The target is a type II toxin-antitoxin system mRNA interferase toxin of the RelE/StbE family, from Peptoniphilaceae.

Target sequence: MRVIYSEKSLKSLKKLDKPIQKMIIHYMEKVGQLEEPRARGKALSANLRGFWRYRVSNYRIICEIDDDKLIICVVEVDHRKNIYKC

Starting nanobody, numbered sequentially rather than by an antibody scheme: EVQLVESGGGLVQPGGSLRLSCAASGFNFDNYNSSWVRQAPGKGLEWVATIMAVLGWTDYVDSVKGRFTISRDNAKKSLYLQMNSLRAEDTAVYYCAAIDKFYITTNGNFDYRGQGTLVTVSS

Co-folded model of the target and the binder:
Amino acid sequence: MRVIYSEKSLKSLKKLDKPIQKMIIHYMEKVGQLEEPRARGKALSANLRGFWRYRVSNYRIICEIDDDKLIICVVEVDHRKNIYKC
Amino acid sequence: EVQLVESGGGLVQPGGSLRLSCAASGFNFDNYNSSWVRQAPGKGLEWVATIMAVLGWTDYVDSVKGRFTISRDNAKKSLYLQMNSLRAEDTAVYYCAAIDKFYITTNGNFDYRGQGTLVTVSS
């Protein structure tokens, strides 16, 4: 599958250190190359039903998967450390 | 009409240098991630380098790191590849390639690709 990044997710990525950006992008490219991209992810529920989550280090990557277009759309990138600072 | 036109290929001795150029027209070059890919005789396409439109960084295949430098000039709508310390295994047809800024890929699924320029590294 091809991996596309939303404008919001690109803005979030741009704020991260370049090594982290590369790590996340390379991980998602591998996911897109899998026969079963969903096997490495977790289906979300409740208010995020229809979305998929991937984990890379301390980051969560939220995606929509379109089987008809063969596209994985990264819609959000989150960092867990900021949660613990509160 | 979209065009990507590569130039600067040729015959060079091992250890030599070449600078490839790619002139882009017919699309908004500033909004595209740009790459060099190559095809050695009898082999498939190999990704060489990418320069990102939004994120701003560059990346290279391990076999060319420290020897090749990708760059772009948005005013001239041009992409470049400076190739130093060339080796026989660098012999290939080199293609300029582009994909919309929202797609980030190091494989061969690009929106546009040029016709290629031949680089031969031989004694």

All the structures and binding outcomes here came from computation, and none was measured.

## Candidate 1: Thr58Asp

Predicted affinity after Thr58Asp stood about level with that of the starting nanobody, which remained the parent sequence. In the binder's CDR2 loop, both residues made a backbone hydrogen bond to the target's Lys22, which may be why the side chain mattered little here.

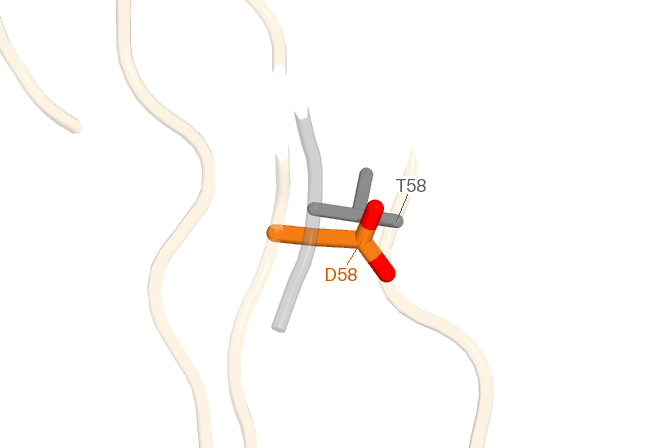
Thr58Asp, with the old side chain in gray and the new in orange; target residues, blue in close-ups, are too distant to appear here. In every panel, a dashed line is a polar contact in that particular model; the discussion ignores those that don't recur across predictions.

## Candidate 2: Thr58Trp/Phe102Trp

Introduced into the parent sequence, Thr58Trp/Phe102Trp produced a loss in predicted binding and was dropped. Phe102, in CDR3, had rested against the target's Ile4, Ser6, Glu7 and Leu10, with a backbone-to-backbone hydrogen bond to Tyr5. Tryptophan may have been too bulky there, but the variant could not be placed reliably, and either change could have been responsible.

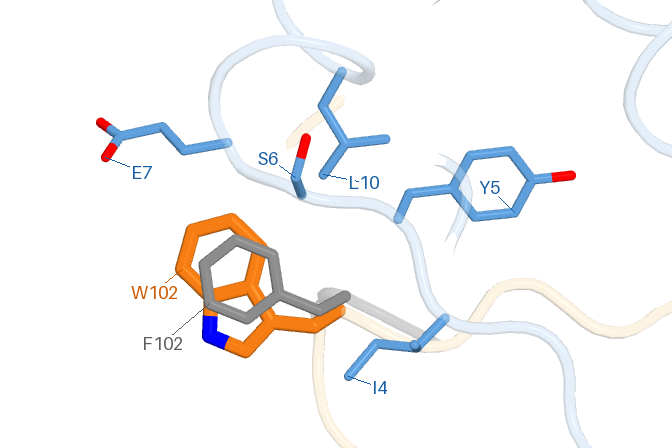
Phe102Trp with the target's Ile4, Tyr5, Ser6, Glu7 and Leu10.

## Candidate 3: Lys101Thr

The Lys101Thr variant was predicted to bind less strongly than the parent sequence, so lysine stayed. This CDR3 residue had only grazed the target's Leu10, and the variant gave no dependable complex, leaving the loss unexplained by contacts.

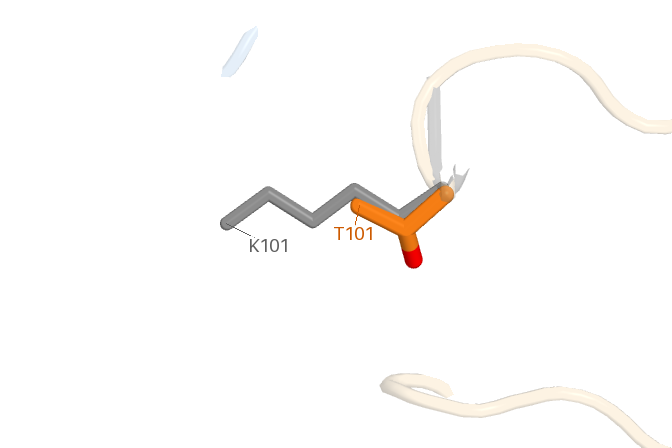
Lys101Thr, with no target residue near enough to draw.

## Candidate 4: Trp57Asp

With Trp57Asp applied, computed binding was sharply reduced, and the change was discarded. Trp57 in CDR2 had lain against Lys18, Lys22 and Ile25 on a target helix and hydrogen-bonded to Gln21. The variant's placement was uncertain, but aspartate probably could not replace that broad ring surface, even with a charge suited to the lysines.

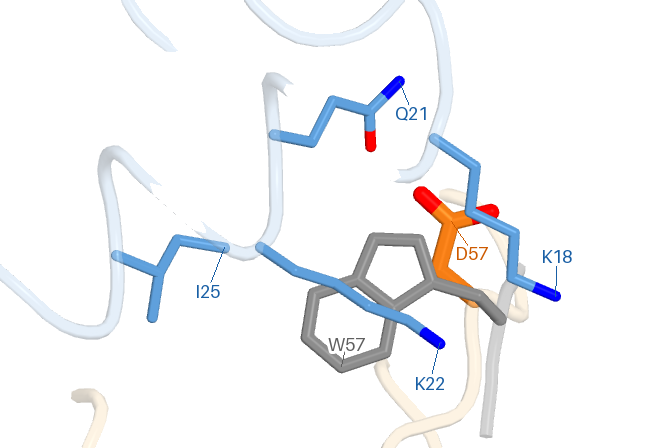
Trp57Asp with the target's Lys18, Gln21, Lys22 and Ile25.

## Candidate 5: Ile99Glu/Tyr103Glu

With Ile99Glu/Tyr103Glu, the modelled association seemed to deteriorate badly, and neither CDR3 change was kept. Ile99 had brushed the target's Arg2, while Tyr103 had covered Arg2 and Ile4. Glutamates might look like natural partners for arginine, yet no convincing complex emerged. Lost nonpolar contact is one possible cause, though the two changes were not separated.

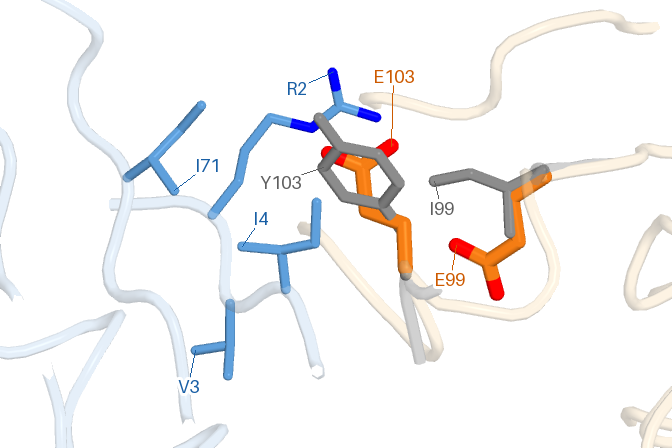
Ile99Glu/Tyr103Glu overlaid on the parent's pose, with the target's Arg2, Val3, Ile4 and Ile71.

## Candidate 6: Trp57Tyr/Thr106Asp

The predicted effect of Trp57Tyr/Thr106Asp on binding was strongly detrimental, so the parent sequence stood. Tyrosine offered the target helix a smaller ring. In CDR3, Thr106 had touched and hydrogen-bonded to the target's Glu29, whose charge could repel an aspartate. Either might have hurt, and there was no trustworthy structure to consult.

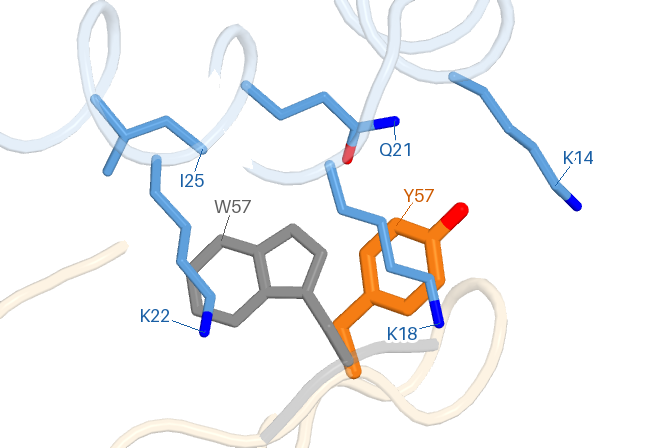
Trp57Tyr overlaid on the parent's pose, with the target's Lys14, Lys18, Gln21, Lys22 and Ile25.

## Candidate 7: Ile104Tyr

Predicted affinity after Ile104Tyr stood above that of the parent sequence, and this candidate became the new parent. Isoleucine in this CDR3 position had contacted the target's Tyr5 and Ile25. Tyrosine gave up Tyr5, kept Ile25 and reached His26 and Glu29, suggesting that a longer, flat side chain suited this partly polar helix face. The binder's Trp57 also gained packing against the target's Gln21, as did its Phe102 against Tyr5.

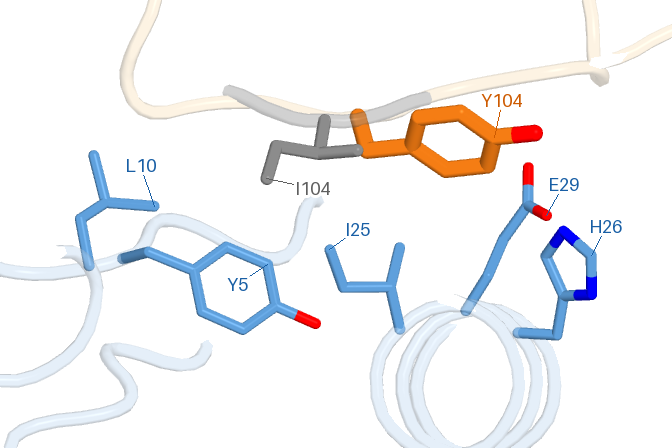
Ile104Tyr with the target's Tyr5, Leu10, Ile25, His26 and Glu29.

## Candidate 8: Asp59Asn

Introduced into the new parent sequence, Asp59Asn produced a large loss in computed binding and was rejected. Asp59 in CDR2 had hydrogen-bonded to the target's His26, near Lys22. The variant had no well-defined binding position. Since asparagine is similar in size but neutral, the negative charge probably mattered.

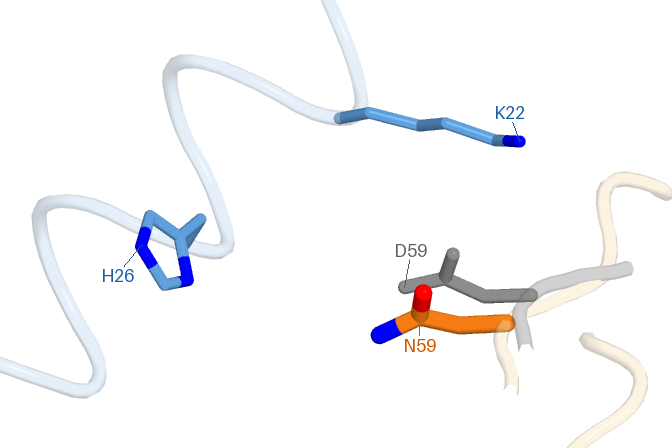
Asp59Asn with the target's Lys22 and His26.

## Candidate 9: Tyr104Asn

The Tyr104Asn variant was predicted to bind far less strongly than the parent sequence and went no further. Its contacts could not be assigned with confidence, but a short, polar amide seemed unlikely to span the target's Ile25, His26 and Glu29 as the ring had.

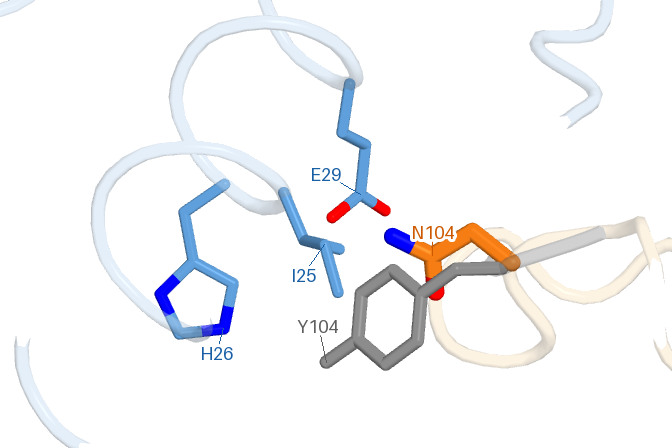
Tyr104Asn with the target's Ile25, His26 and Glu29.

## Candidate 10: Gly56Ile/Tyr104Phe

With Gly56Ile/Tyr104Phe applied, expected binding was reduced, and the pair was set aside. Gly56 in CDR2 had scarcely met the target's Lys18, whereas isoleucine made a backbone hydrogen bond to it. Phe104 kept tyrosine's packing partners, but the binder's Phe102 lost its packing against the target's Tyr5. The cost could have come from removing either tyrosine's hydroxyl or glycine's flexibility.

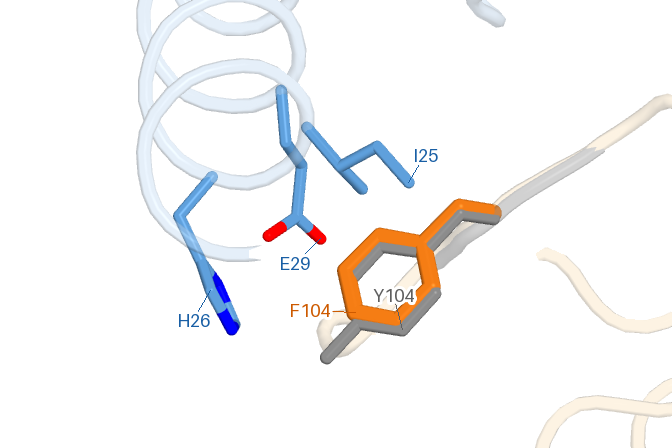
Tyr104Phe with the target's Ile25, His26 and Glu29.

## Candidate 11: Phe102His

With Phe102His, the modelled association seemed to improve, and the change was carried forward. Histidine kept the backbone bond to the target's Tyr5 and the packing against Ile4, Tyr5, Glu7 and Leu10, though not Ser6. It added a hydrogen bond to Glu7, which also gained a salt bridge with the binder's Lys101. A ring with polar nitrogens plausibly suited this acidic neighbor better than a pure hydrocarbon did.

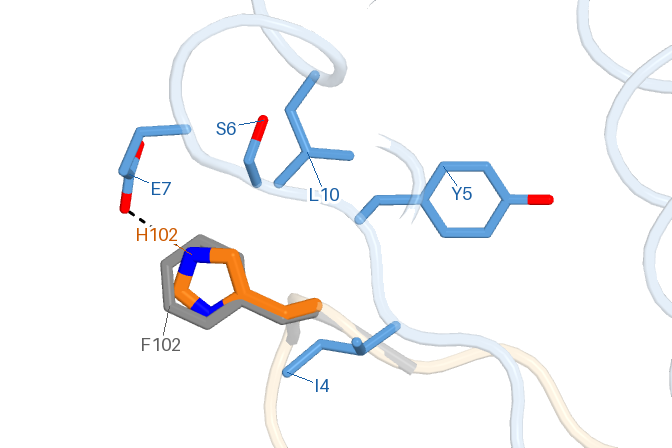
Phe102His with the target's Ile4, Tyr5, Ser6, Glu7 and Leu10.

## Candidate 12: Tyr103Leu/Thr106Arg

The predicted effect of Tyr103Leu/Thr106Arg on binding was favorable, and both changes entered the parent sequence. Leu103 sat against the target's Arg2 and Ile4, as tyrosine had. Arg106 kept the backbone hydrogen bond to the target's Glu29, replaced threonine's other contacts there with a salt bridge, and leaned on His26.

Elsewhere, the binder's Leu55 and Asp59 gained packing against the target's Gln21 and Lys22 respectively, while its His102 lost contact with Ile4. The new charge pair is an appealing explanation, but neither change was tried alone.

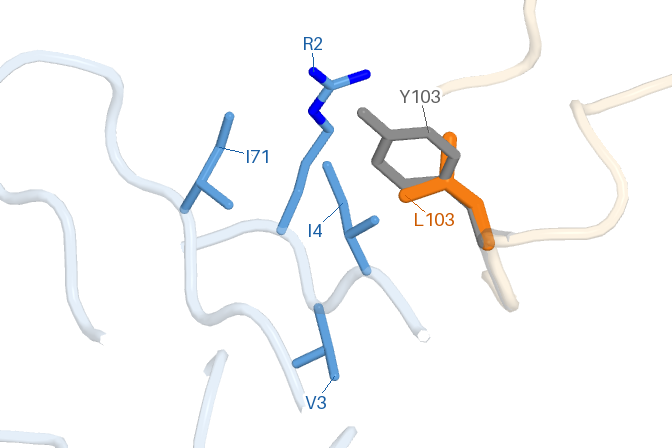
Tyr103Leu with the target's Arg2, Val3, Ile4 and Ile71.

## Candidate 13: Asp59Leu

Predicted affinity after Asp59Leu stood far below that of the parent sequence, which kept its aspartate. Asp59 had made both packing contact and a salt bridge with the target's Lys22, plus the hydrogen bond to His26. The variant's position was unresolved, but leucine's side chain could supply neither polar interaction, consistent with a need for charge here.

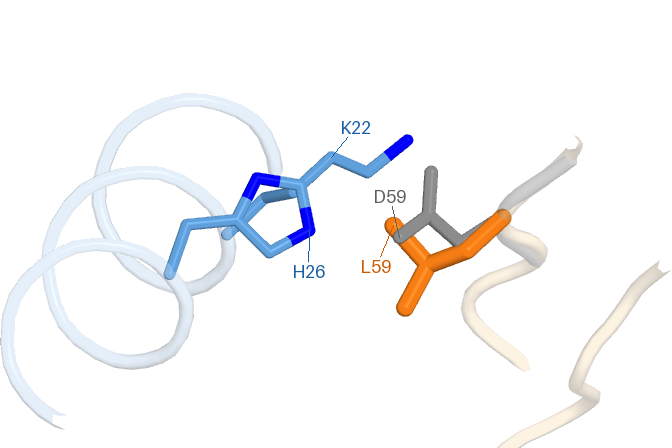
Asp59Leu overlaid on the parent's pose, with the target's Lys22 and His26.

## Candidate 14: Asp59Ser/Tyr104Trp

Introduced into the parent sequence, Asp59Ser/Tyr104Trp produced a steep loss in computed binding and was not retained. No reliable complex was obtained. Serine removed the charge facing the target's Lys22, and tryptophan may have crowded Ile25, His26 and Glu29. Since losing Asp59 had already been costly by itself, this said little about tryptophan.

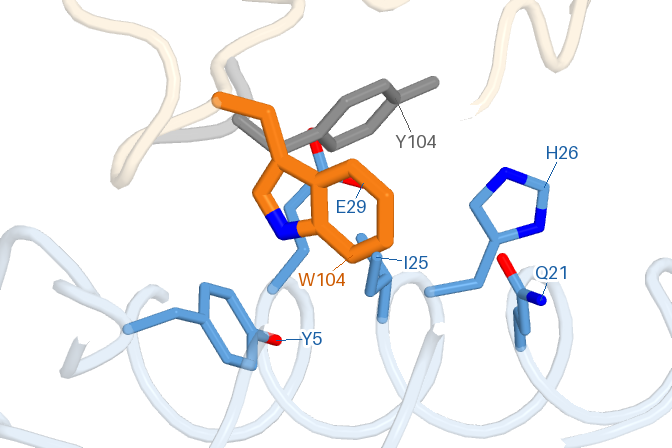
Tyr104Trp overlaid on the parent's pose, with the target's Tyr5, Gln21, Ile25, His26 and Glu29.

## Candidate 15: Tyr104Leu

The Tyr104Leu variant was predicted to bind much less strongly than the parent sequence, so tyrosine remained. Leucine contacted the target's Tyr5, Leu10 and Ile25, rather like the original isoleucine, and let go of His26 and Glu29. The binder's Leu55, Asp59 and His102 also lost some packing. Hydrophobicity alone was apparently no substitute for the ring's reach along the helix.

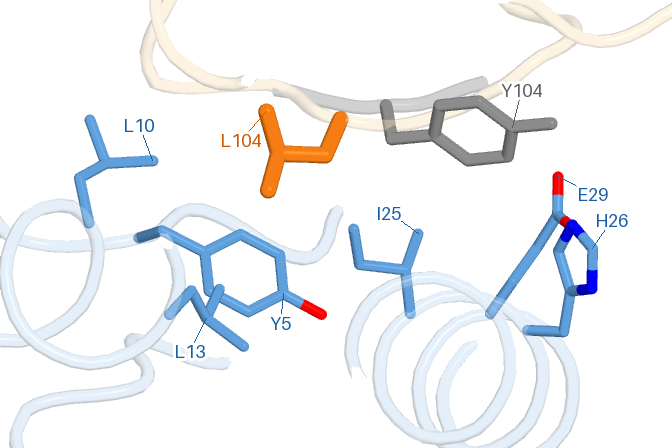
Tyr104Leu with the target's Tyr5, Leu10, Leu13, Ile25, His26 and Glu29.

## Candidate 16: His102Phe

With His102Phe applied, expected binding was reduced, and histidine was kept. Phenylalanine preserved the backbone bond to the target's Tyr5 and touched Ser6 again, but Glu7 lost both its hydrogen bond to position 102 and its salt bridge with the binder's Lys101. Some CDR2 packing disappeared too. The reversal supported the idea that polar contacts with Glu7 gave histidine its advantage.

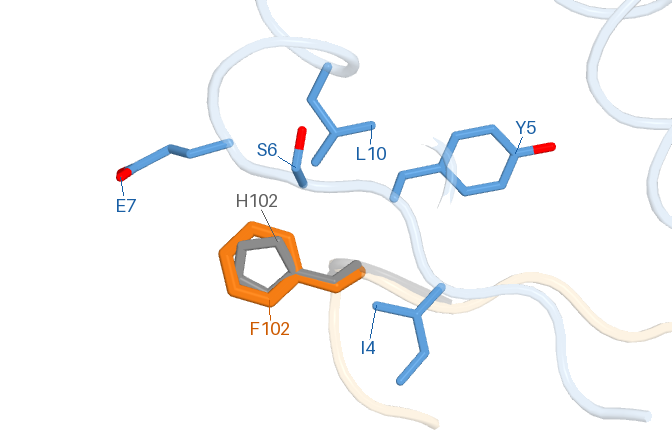
His102Phe with the target's Ile4, Tyr5, Ser6, Glu7 and Leu10.

## What this target wants from a binder

The best design was candidate 12, carrying Phe102His/Tyr103Leu/Ile104Tyr/Thr106Arg. It was predicted to bind far better than the starting nanobody, with moderate confidence in its modelled interface.

Final sequence: EVQLVESGGGLVQPGGSLRLSCAASGFNFDNYNSSWVRQAPGKGLEWVATIMAVLGWTDYVDSVKGRFTISRDNAKKSLYLQMNSLRAEDTAVYYCAAIDKHLYTRNGNFDYRGQGTLVTVSS

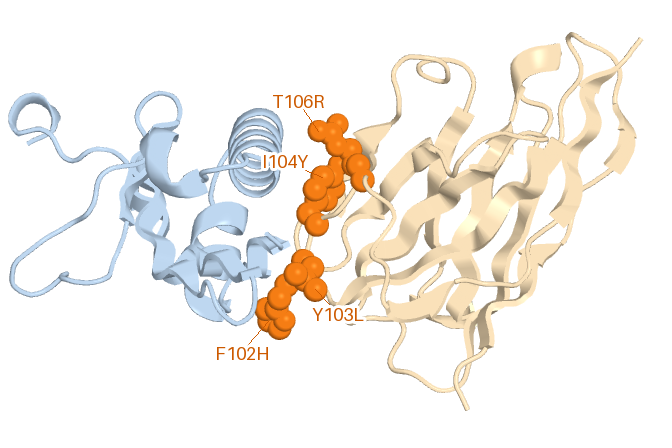
The whole final complex, with the target in pale blue, the binder in pale orange and side chains that differ from the start as orange spheres.

In the binder's CDR2, the predictions favored a broad tryptophan ring at 57 against the target helix from Lys18 to Ile25, and a negatively charged aspartate at 59 beside Lys22 and His26. The binder's Leu55 added packing but was never varied, while position 58 made a backbone bond and tolerated aspartate.

In CDR3, they favored histidine at 102, pairing with the backbone of the target's Tyr5 and hydrogen-bonding to Glu7, with lysine at 101 alongside. Tyrosine was preferred at 104, across the target's Ile25, His26 and Glu29. A nonpolar leucine at 103, by the target's Arg2 and Ile4, and a positive arginine at 106, by Glu29, were favored as a pair.

The clearest things to avoid were neutral replacements for Asp59, aspartate in place of Trp57, small polar or aliphatic side chains at 104, and threonine at 101. Acidic residues at 99, 103 and 106 and tryptophans at 58, 102 and 104 also fared poorly in the predictions, but only within double changes, so the case against each is weaker.